Mutating an antibody Fv against an archaeal SMODS-associated domain protein

The target was SMODS-associated and fused to various effectors domain-containing protein, from Archaea, possibly one domain of it (residues unprefixed): MAKIIVIEIGKSVVGAVIKHLGRPYAVVSYPREVHINEFKKIVKEAYQKINDALSSNEYSSEGNSSDSDNEVWLILSGPLALIFQLGQVVGEMDNVKILQYYNGEYHIVPSISKDELSK

The starting Fv (heavy chain H:, light chain L:, each numbered sequentially): VH: EVKLVESGGGLVQPGGSLSLSCAASGFNFDKYGMTWVRQPPGKALEWLALIEVEEFGYTTEYSASVKGRFTISRDNSQSILYLQMNALRAEDSATYYCTRGWNYKKPFAYWGQGTTLTVSS VL: DIQMTQSPASLSVSVGETVTITCRATKNIRNRAAWYQQKQGRSPQLLVYAASSLADGVPSRFSGSGSGTQFSLRINSLQSEDFGNYYCQHYYGAPLTFGGGTKLEIK

The two are predicted to dock like this:
Amino acid sequence: MAKIIVIEIGKSVVGAVIKHLGRPYAVVSYPREVHINEFKKIVKEAYQKINDALSSNEYSSEGNSSDSDNEVWLILSGPLALIFQLGQVVGEMDNVKILQYYNGEYHIVPSISKDELSK
Amino acid sequence: EVKLVESGGGLVQPGGSLSLSCAASGFNFDKYGMTWVRQPPGKALEWLALIEVEEFGYTTEYSASVKGRFTISRDNSQSILYLQMNALRAEDSATYYCTRGWNYKKPFAYWGQGTTLTVSS
Amino acid sequence: DIQMTQSPASLSVSVGETVTITCRATKNIRNRAAWYQQKQGRSPQLLVYAASSLADGVPSRFSGSGSGTQFSLRINSLQSEDFGNYYCQHYYGAPLTFGGGTKLEIK
Repeated sequence: MAKIIVIEIGKSVVGAVIKHLGRPYAVVSYPREVHINEFKKIVKEAYQKINDALSSNEYSSEGNSSDSDNEVWLILSGPLALIFQLGQVVGEMDNVKILQYYNGEYHIVPSISKDELSK
Repeated sequence: EVKLVESGGGLVQPGGSLSLSCAASGFNFDKYGMTWVRQPPGKALEWLALIEVEEFGYTTEYSASVKGRFTISRDNSQSILYLQMNALRAEDSATYYCTRGWNYKKPFAYWGQGTTLTVSS
Repeated sequence: DIQMTQSPASLSVSVGETVTITCRATKNIRNRAAWYQQKQGRSPQLLVYAASSLADGVPSRFSGSGSGTQFSLRINSLQSEDFGNYYCQHYYGAPLTFGGGTKLEIK
């Protein structure tokens, strides 16, 4: 099962995620206007949440098990420059998917590999 | 040991109000979303409302059947979940359960014993 | 809102038989389906989550299957303590609706 991470700056979208996709694993929320001097801090916070989710071993309720549920789904809402900067530091992380809201639902944005770009 | 204990049920006239509470223990209440579910006598379970944690902005969601009439809230200092019910109708007669909320893996693993509301003239 | 259509509404079966209860979602909910057992006068108990994962303490004669919009609960070698009501539920997104239930009666 995927871990949903919501990054919301300005407008809060966590309510829509709960209605249309599922309960988030974590939320980075700045439901206000943010200044450019805050971008570095927010991007670092978001990056840390993503890494924690990718490396997290969620135990079963009563025992130890190997957890293969390390896929992360990102919901991104905020200033384009901040979101792009986050994309630059996340790069091509394995098991990270980006979701786009479209026609009342969230859709996984298809991944693009470097092999596809060099053809 | 996770425990959830509902209380506050009783007999109410149509149009009346009642507040239910759910005392939680055995876990870090602040870190879990909480939910109310009801069951009319002899009928199916009906999900009613959820309230999330501080990290998720205490987001609430309601079923259409109770939206605008019921209010879910929580007191993290006392580990108590509440349901304020206004404009009660005969169809609100049910056993009301509180549950510890869902996550990316599991839905409702822990339930209280329920408290019964009867709405009649 | 996502609806869960559960069937059958009731079953009357003998101890030792195998039963299957089904649930259909009105939208693709991936594997976000759960099954509950409720005995007379008691609170519901989680049996299955994530379509096929058994909750702790649930006997292995119970199994869940399905994905997308079609889900099933199977009880092999039915025991006398298995009678009661069974409910499916989705937890894809709020509202977290339940199916209409199945009453399992033992002959």

All structures and effects on binding were computed from a model's assessment of the interface, and none was measured.

Step 1. With H:p.Phe56Ser/L:p.Arg32Ser/L:p.Asp56Arg/L:p.Tyr91His, computed binding fell sharply, and the variant could not be placed reliably. H:Phe56 in CDR-H2 had rested against Val14, Arg23, Pro24, Ala26 and Val27, a largely nonpolar patch that serine would leave uncovered. That loss may have outweighed any relief from removing L:Asp56 near the like-charged Glu62.

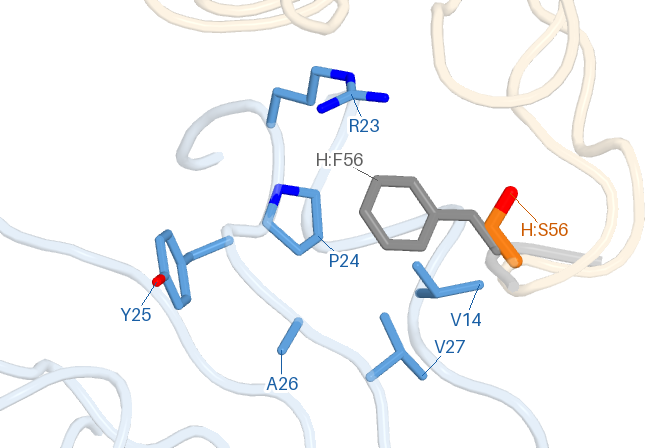
H:p.Phe56Ser on the earlier pose near Val14, Pro24 and Val27, with the old side chain gray, the new one orange and target residues blue. Throughout, dashed lines are the polar contacts of just the one model drawn; the text counts only contacts that most of the models share.

Step 2. H:p.Gly33Lys/H:p.Tyr104Phe/L:p.Asn31Ser/L:p.Ala94Val came out far behind the starting design in the prediction, with no dependable pose. H:Tyr104 in CDR-H3 had lain against Lys3, Tyr25 and Glu58, and H:Gly33 had grazed Arg23. A lysine there might crowd and repel the arginine, though no mutation was tested alone.

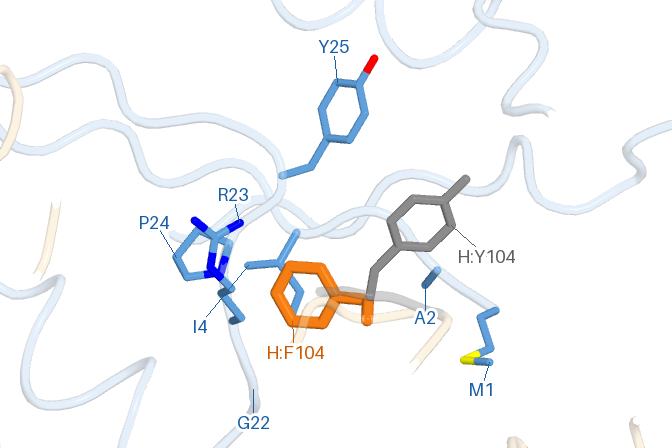
H:p.Tyr104Phe on the earlier pose, beside Arg23, Pro24 and Tyr25.

Step 3. The modelled interaction got stronger with H:p.Lys105Asn/L:p.Asn31Lys/L:p.Tyr92Phe/L:p.Ala94Met, which became the current lead. In CDR-L3, L:Met94 packed against helix residues Ile18 and Lys19, its backbone hydrogen bond moving from the former to the latter. L:Phe92 traded a backbone bond with Gly22 for contact with Leu21. H:Asn105 stayed on Met1 but lacked the lysine's salt bridge to Asp69, while L:Lys31 remained peripheral. Better nonpolar coverage of the helix plausibly paid for the lost bridge.

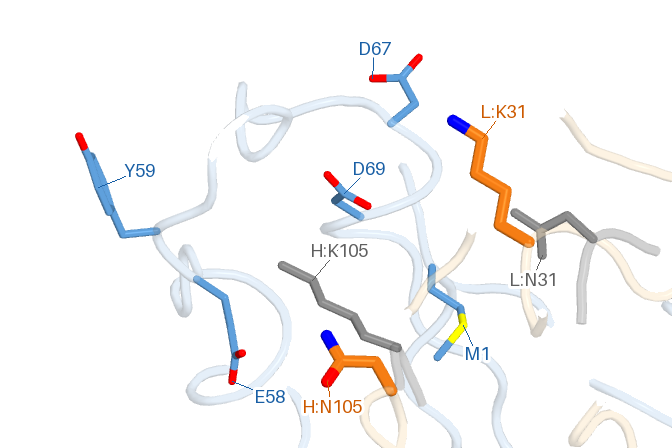
H:p.Lys105Asn/L:p.Asn31Lys with Met1, Glu58 and Asp69.

Step 4. H:p.Phe56Ser/H:p.Asn103Asp/H:p.Tyr104Lys/L:p.Leu54Tyr was far inferior to the current lead by the score, and its placement was uncertain. It removed both the H:Phe56 ring, which now also reached Ile18, and H:Tyr104, which now hydrogen-bonded to Glu58. Neither serine nor a flexible lysine offers a comparable flat surface.

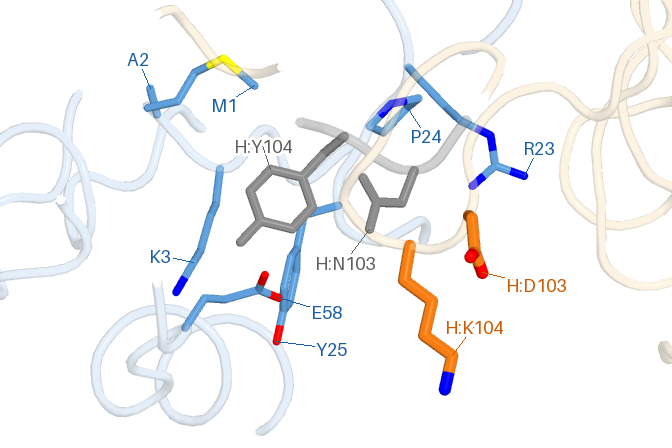
H:p.Tyr104Lys/H:p.Asn103Asp on the earlier pose, near Lys3, Arg23, Tyr25 and Glu58.

Step 5. Computed binding dropped steeply with H:p.Glu55Phe/H:p.Phe56Tyr. H:Phe55 packed on Val27, which the glutamate had only brushed, but the pose shifted, and both H:Tyr56 and H:Glu52 lost their packing against Arg23. The extra hydroxyl, the neighbouring bulk or both may have unseated CDR-H2.

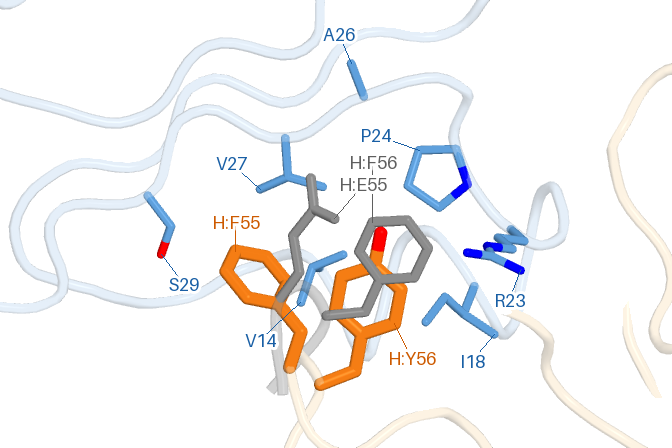
H:p.Phe56Tyr/H:p.Glu55Phe against Val14, Ile18, Pro24 and Val27.

Step 6. H:p.Glu55Tyr/H:p.Tyr104Phe made the modelled interaction much weaker and left no trustworthy pose. Phenylalanine could not supply the side-chain hydrogen bond from H:Tyr104 to Glu58. An aromatic residue had also replaced H:Glu55 again, at the margin near Ala26 and Val27, so either change could have been responsible.

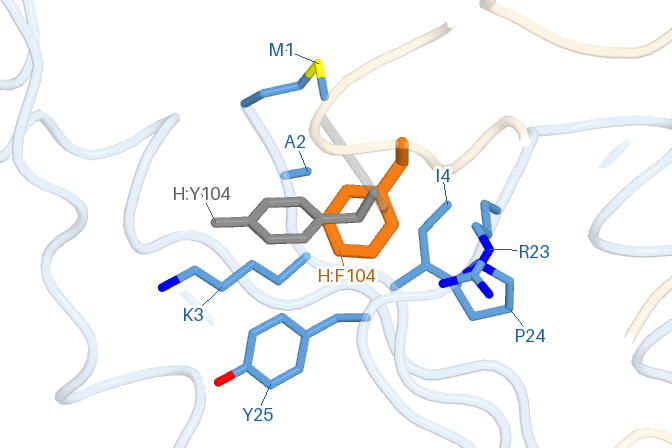
H:p.Tyr104Phe on the earlier pose, near Lys3, Pro24 and Tyr25.

Step 7. The prediction put H:p.Phe56Ile/H:p.Tyr104His far behind. H:Ile56 retained Arg23, Pro24 and Val27 but no longer reached Val14 or Ile18, suggesting that hydrophobicity alone could not span the gap from loop to helix. H:His104 lay against Tyr25 and Tyr59, giving up Lys3 and Glu58.

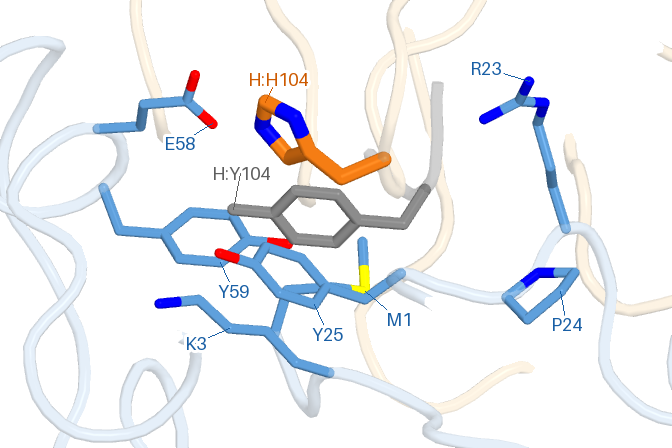
H:p.Tyr104His with Lys3, Tyr25, Glu58 and Tyr59.

Step 8. After H:p.Val53Thr/H:p.Trp102Lys/H:p.Pro107Ala, computed binding went down heavily. H:Trp102 had covered Gly22 and Arg23, with its backbone hydrogen-bonded to the arginine, whereas the lysine made no lasting contact. H:Lys106 moved against Arg23, probably a poor substitute given their like charges. H:Thr53 only skimmed Arg23, as the valine had, and H:Ala107 stayed clear of the target.

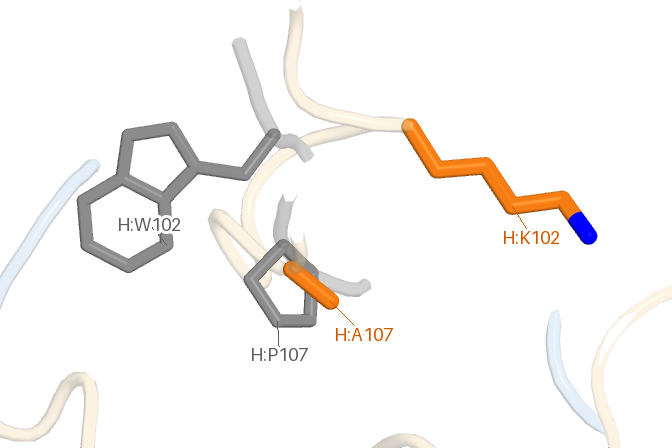
H:p.Trp102Lys/H:p.Pro107Ala with the old binder laid onto the new pose, and no target residue near enough to draw.

Step 9. H:p.Glu52Tyr/L:p.Tyr91Ser proved greatly inferior by the score, and the model settled on no clear pose. H:Glu52 had formed a salt bridge with Arg23, which a bulky, neutral tyrosine could not reproduce. Serine also removed the L:Tyr91 ring that had leaned on Met1.

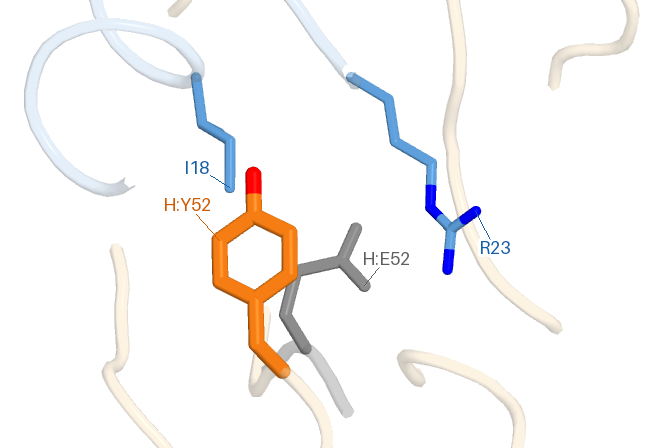
H:p.Glu52Tyr on the earlier pose, next to Ile18 and Arg23.

Step 10. The modelled interaction weakened greatly with H:p.Leu50Glu/H:p.Tyr104Trp/L:p.Ser53Thr. H:Trp104 kept the tyrosine's packing partners and added Tyr59, but lost the hydrogen bond to Glu58. H:Glu50 put a charge close to the nonpolar Ile18, which may have been costly, and L:Thr53 stayed off the target. The contacts alone did not explain so large a fall.

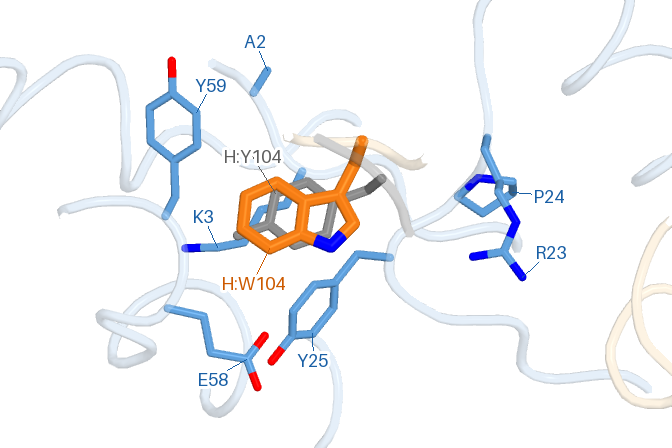
H:p.Tyr104Trp with Lys3, Tyr25, Glu58 and Tyr59.

Step 11. H:p.Phe56Gln/L:p.Lys31Arg/L:p.Ser52Lys/L:p.Tyr91Ile finished far behind in the prediction and could not be positioned with confidence. A polar amide was probably ill suited to the nonpolar patch under H:Phe56. The variant also replaced L:Ser52, which had hydrogen-bonded to Glu62, and L:Tyr91 at Met1.

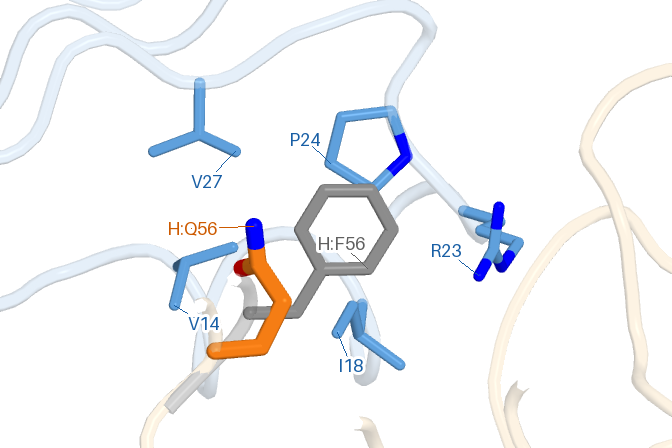
H:p.Phe56Gln on the earlier pose, among Val14, Ile18, Pro24 and Val27.

Step 12. Computed binding went down with H:p.Trp102Asp/H:p.Tyr104Asn/L:p.Met94Gln. H:Asp102 did not engage Arg23 despite its opposite charge, although H:Asn103 gained a hydrogen bond there. H:Asn104 touched only Glu58, and L:Gln94 held Lys19 but lost Ile18. Polar replacements seemed unable to make up for the lost packing.

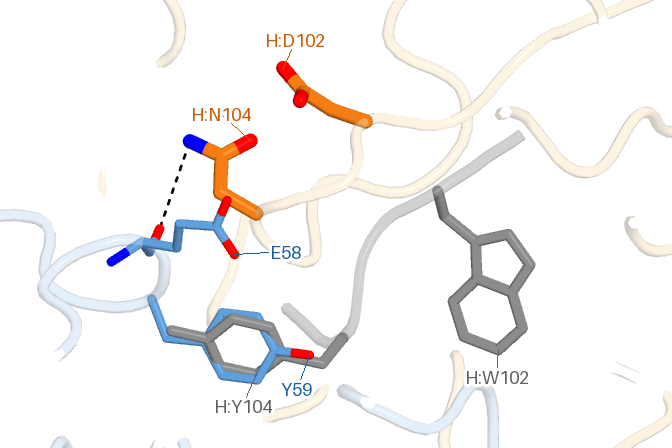
H:p.Tyr104Asn/H:p.Trp102Asp near Glu58 and Tyr59, with the old binder laid onto the new pose.

Step 13. H:p.Asn103Gln/L:p.Arg30His was superior by the score and was carried forward as the current lead. L:His30 in CDR-L1 packed on Trp73, as the arginine had, and H:Gln103 remained at the fringe of Arg23. Elsewhere, H:Asn105 gained a hydrogen bond to Glu58 and L:Lys31 settled onto Met1. A compact ring might suit the tryptophan, but the mutated residues' own contacts gave no clear explanation.

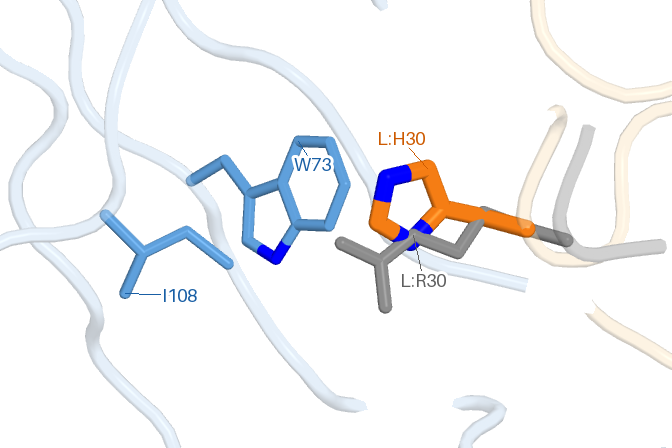
L:p.Arg30His beside Trp73 and Ile108.

Step 14. With H:p.Trp102Leu/H:p.Lys106Tyr/H:p.Pro107Ala, computed binding went up, and this variant became the current lead. H:Leu102 largely withdrew, while H:Tyr106, at a previously idle position, took over the tryptophan's packing on Ile18, Gly22 and Arg23. The backbones of H:Lys31 and H:Gln103 bonded to Arg23, and L:Lys27 formed a salt bridge with Glu105. H:Tyr104 lost Met1, Lys3 and its bond to Glu58, and H:Ala107 made no stable contact. Unlike in steps 8 and 12, another ring replaced the tryptophan, which probably made its removal tolerable.

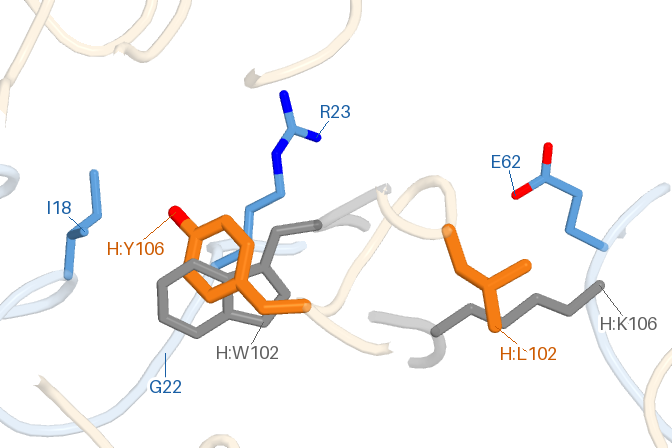
H:p.Trp102Leu/H:p.Lys106Tyr near Ile18, Gly22, Arg23 and Glu62, with the old binder laid onto the new pose.

Step 15. H:p.Gln103Asn/H:p.Tyr106Lys left the modelled interaction much weaker. H:Asn103 kept the backbone bond to Arg23 and added a hydrogen bond to the backbone of Tyr59, so the lysine was the likelier cause. It abandoned Ile18 and Gly22 and brought a positive charge against Arg23, with no tryptophan left to cover the site.

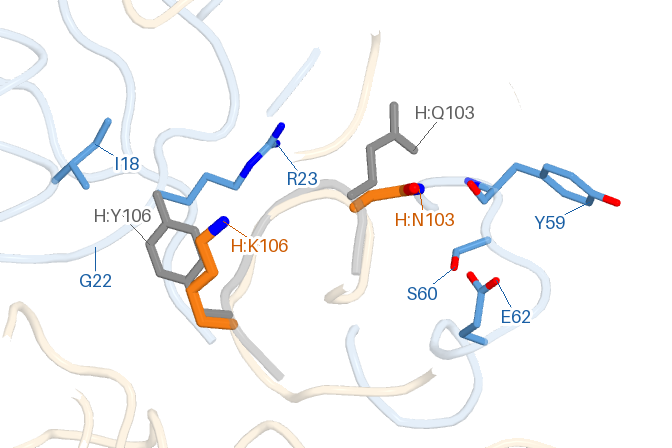
H:p.Tyr106Lys/H:p.Gln103Asn with Ile18, Gly22, Arg23 and Tyr59.

Step 16. In the prediction, H:p.Asn105Lys/H:p.Tyr106Lys/L:p.His30Tyr/L:p.Tyr91Ile came out far behind the current lead. H:Lys105 exchanged Met1 for a salt bridge with Glu58, L:Tyr30 added Ile108 to Trp73, and L:Ile91 stayed on Met1. H:Tyr104 even recovered its bond to Glu58. H:Lys106, however, disengaged from the target, and these gains apparently could not replace a ring over Gly22 and Arg23.

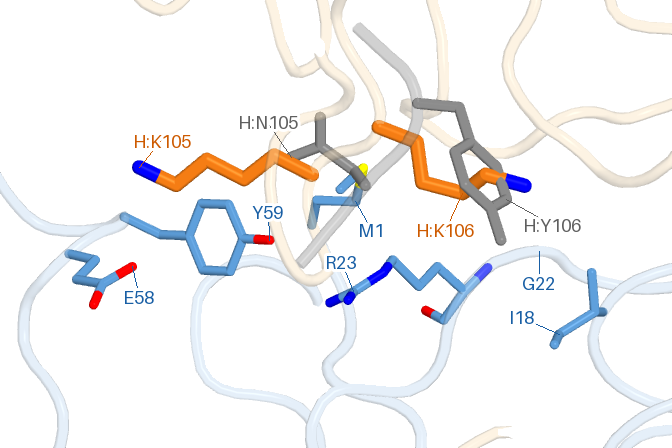
H:p.Asn105Lys/H:p.Tyr106Lys with Met1, Ile18, Arg23 and Glu58.

Step 17. H:p.Tyr104Phe/H:p.Tyr106Asp/L:p.Asp56Ile/L:p.Gly93Met was inferior by the score. H:Phe104 kept Tyr25 and touched Glu58, L:Ile56 reached Glu62 and Gly63, and L:Met93 packed on His20 but lost the glycine's backbone bond with Leu21. H:Asp106 only grazed Arg23, and the H:Lys31 bond to that residue disappeared. Once more, an acid seemed a poor stand-in for the ring.

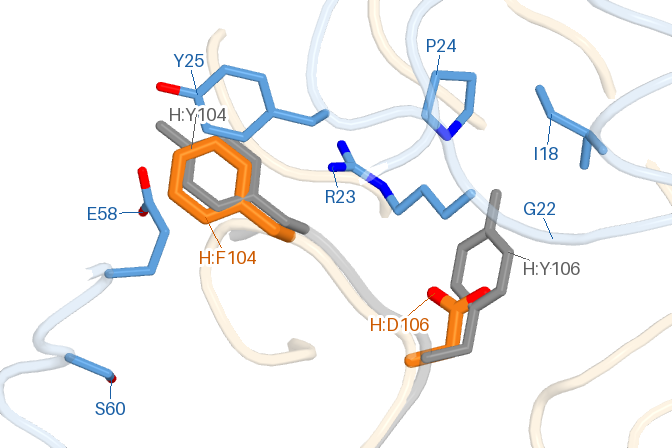
H:p.Tyr104Phe/H:p.Tyr106Asp with Ile18, Arg23, Tyr25 and Glu58.

The best design was that of step 14, carrying the mutations of steps 3, 13 and 14. It came out far ahead of the start in the prediction, with a confidently modelled interface.

Its sequence was: VH: EVKLVESGGGLVQPGGSLSLSCAASGFNFDKYGMTWVRQPPGKALEWLALIEVEEFGYTTEYSASVKGRFTISRDNSQSILYLQMNALRAEDSATYYCTRGLQYNYAFAYWGQGTTLTVSS VL: DIQMTQSPASLSVSVGETVTITCRATKNIHKRAAWYQQKQGRSPQLLVYAASSLADGVPSRFSGSGSGTQFSLRINSLQSEDFGNYYCQHYFGMPLTFGGGTKLEIK

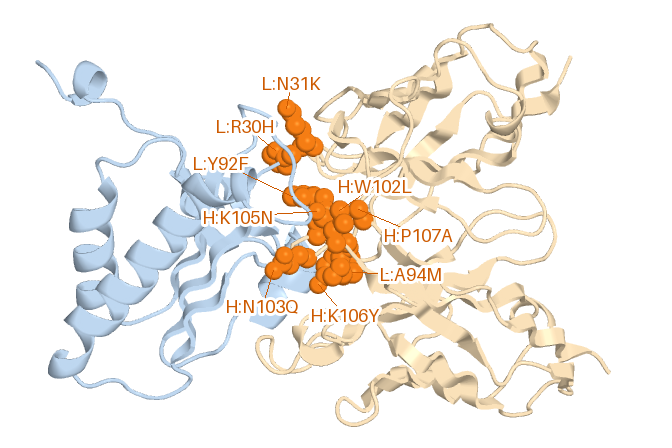
The final complex, with the target pale blue, the binder pale orange and side chains that differ from the start as orange spheres.

The predictions favored a binder centred on Arg23 and the nonpolar surface around it. That meant an acid at H:52 for the salt bridge, phenylalanine at H:56 spanning Val14, Ile18, Pro24 and Val27, and an aromatic ring over Ile18, Gly22 and Arg23, supplied by H:Trp102 or finally H:Tyr106. They also favored keeping H:Tyr104 against Tyr25, although its hydrogen bond to Glu58 was dispensable.

On the light chain, the preferred design placed L:Phe92 on Leu21 and Trp73, L:His30 on Trp73 and L:Met94 on Lys19, with backbone bonds from L:Gly93 and L:Met94 to the helix. L:Arg32, L:Ala50 and L:Tyr91 joined H:Asn105 around Met1. Salt bridges from L:Lys27 to Glu105 and H:Arg100 to Glu62 completed the rim.

The predictions argued against replacing H:Phe56 or H:Tyr104, putting aromatic bulk at H:55, adding lysine near Arg23, and exchanging the ring over Arg23 for a charge of either sign. Because every step combined mutations, these preferences remained inferences from recurring patterns.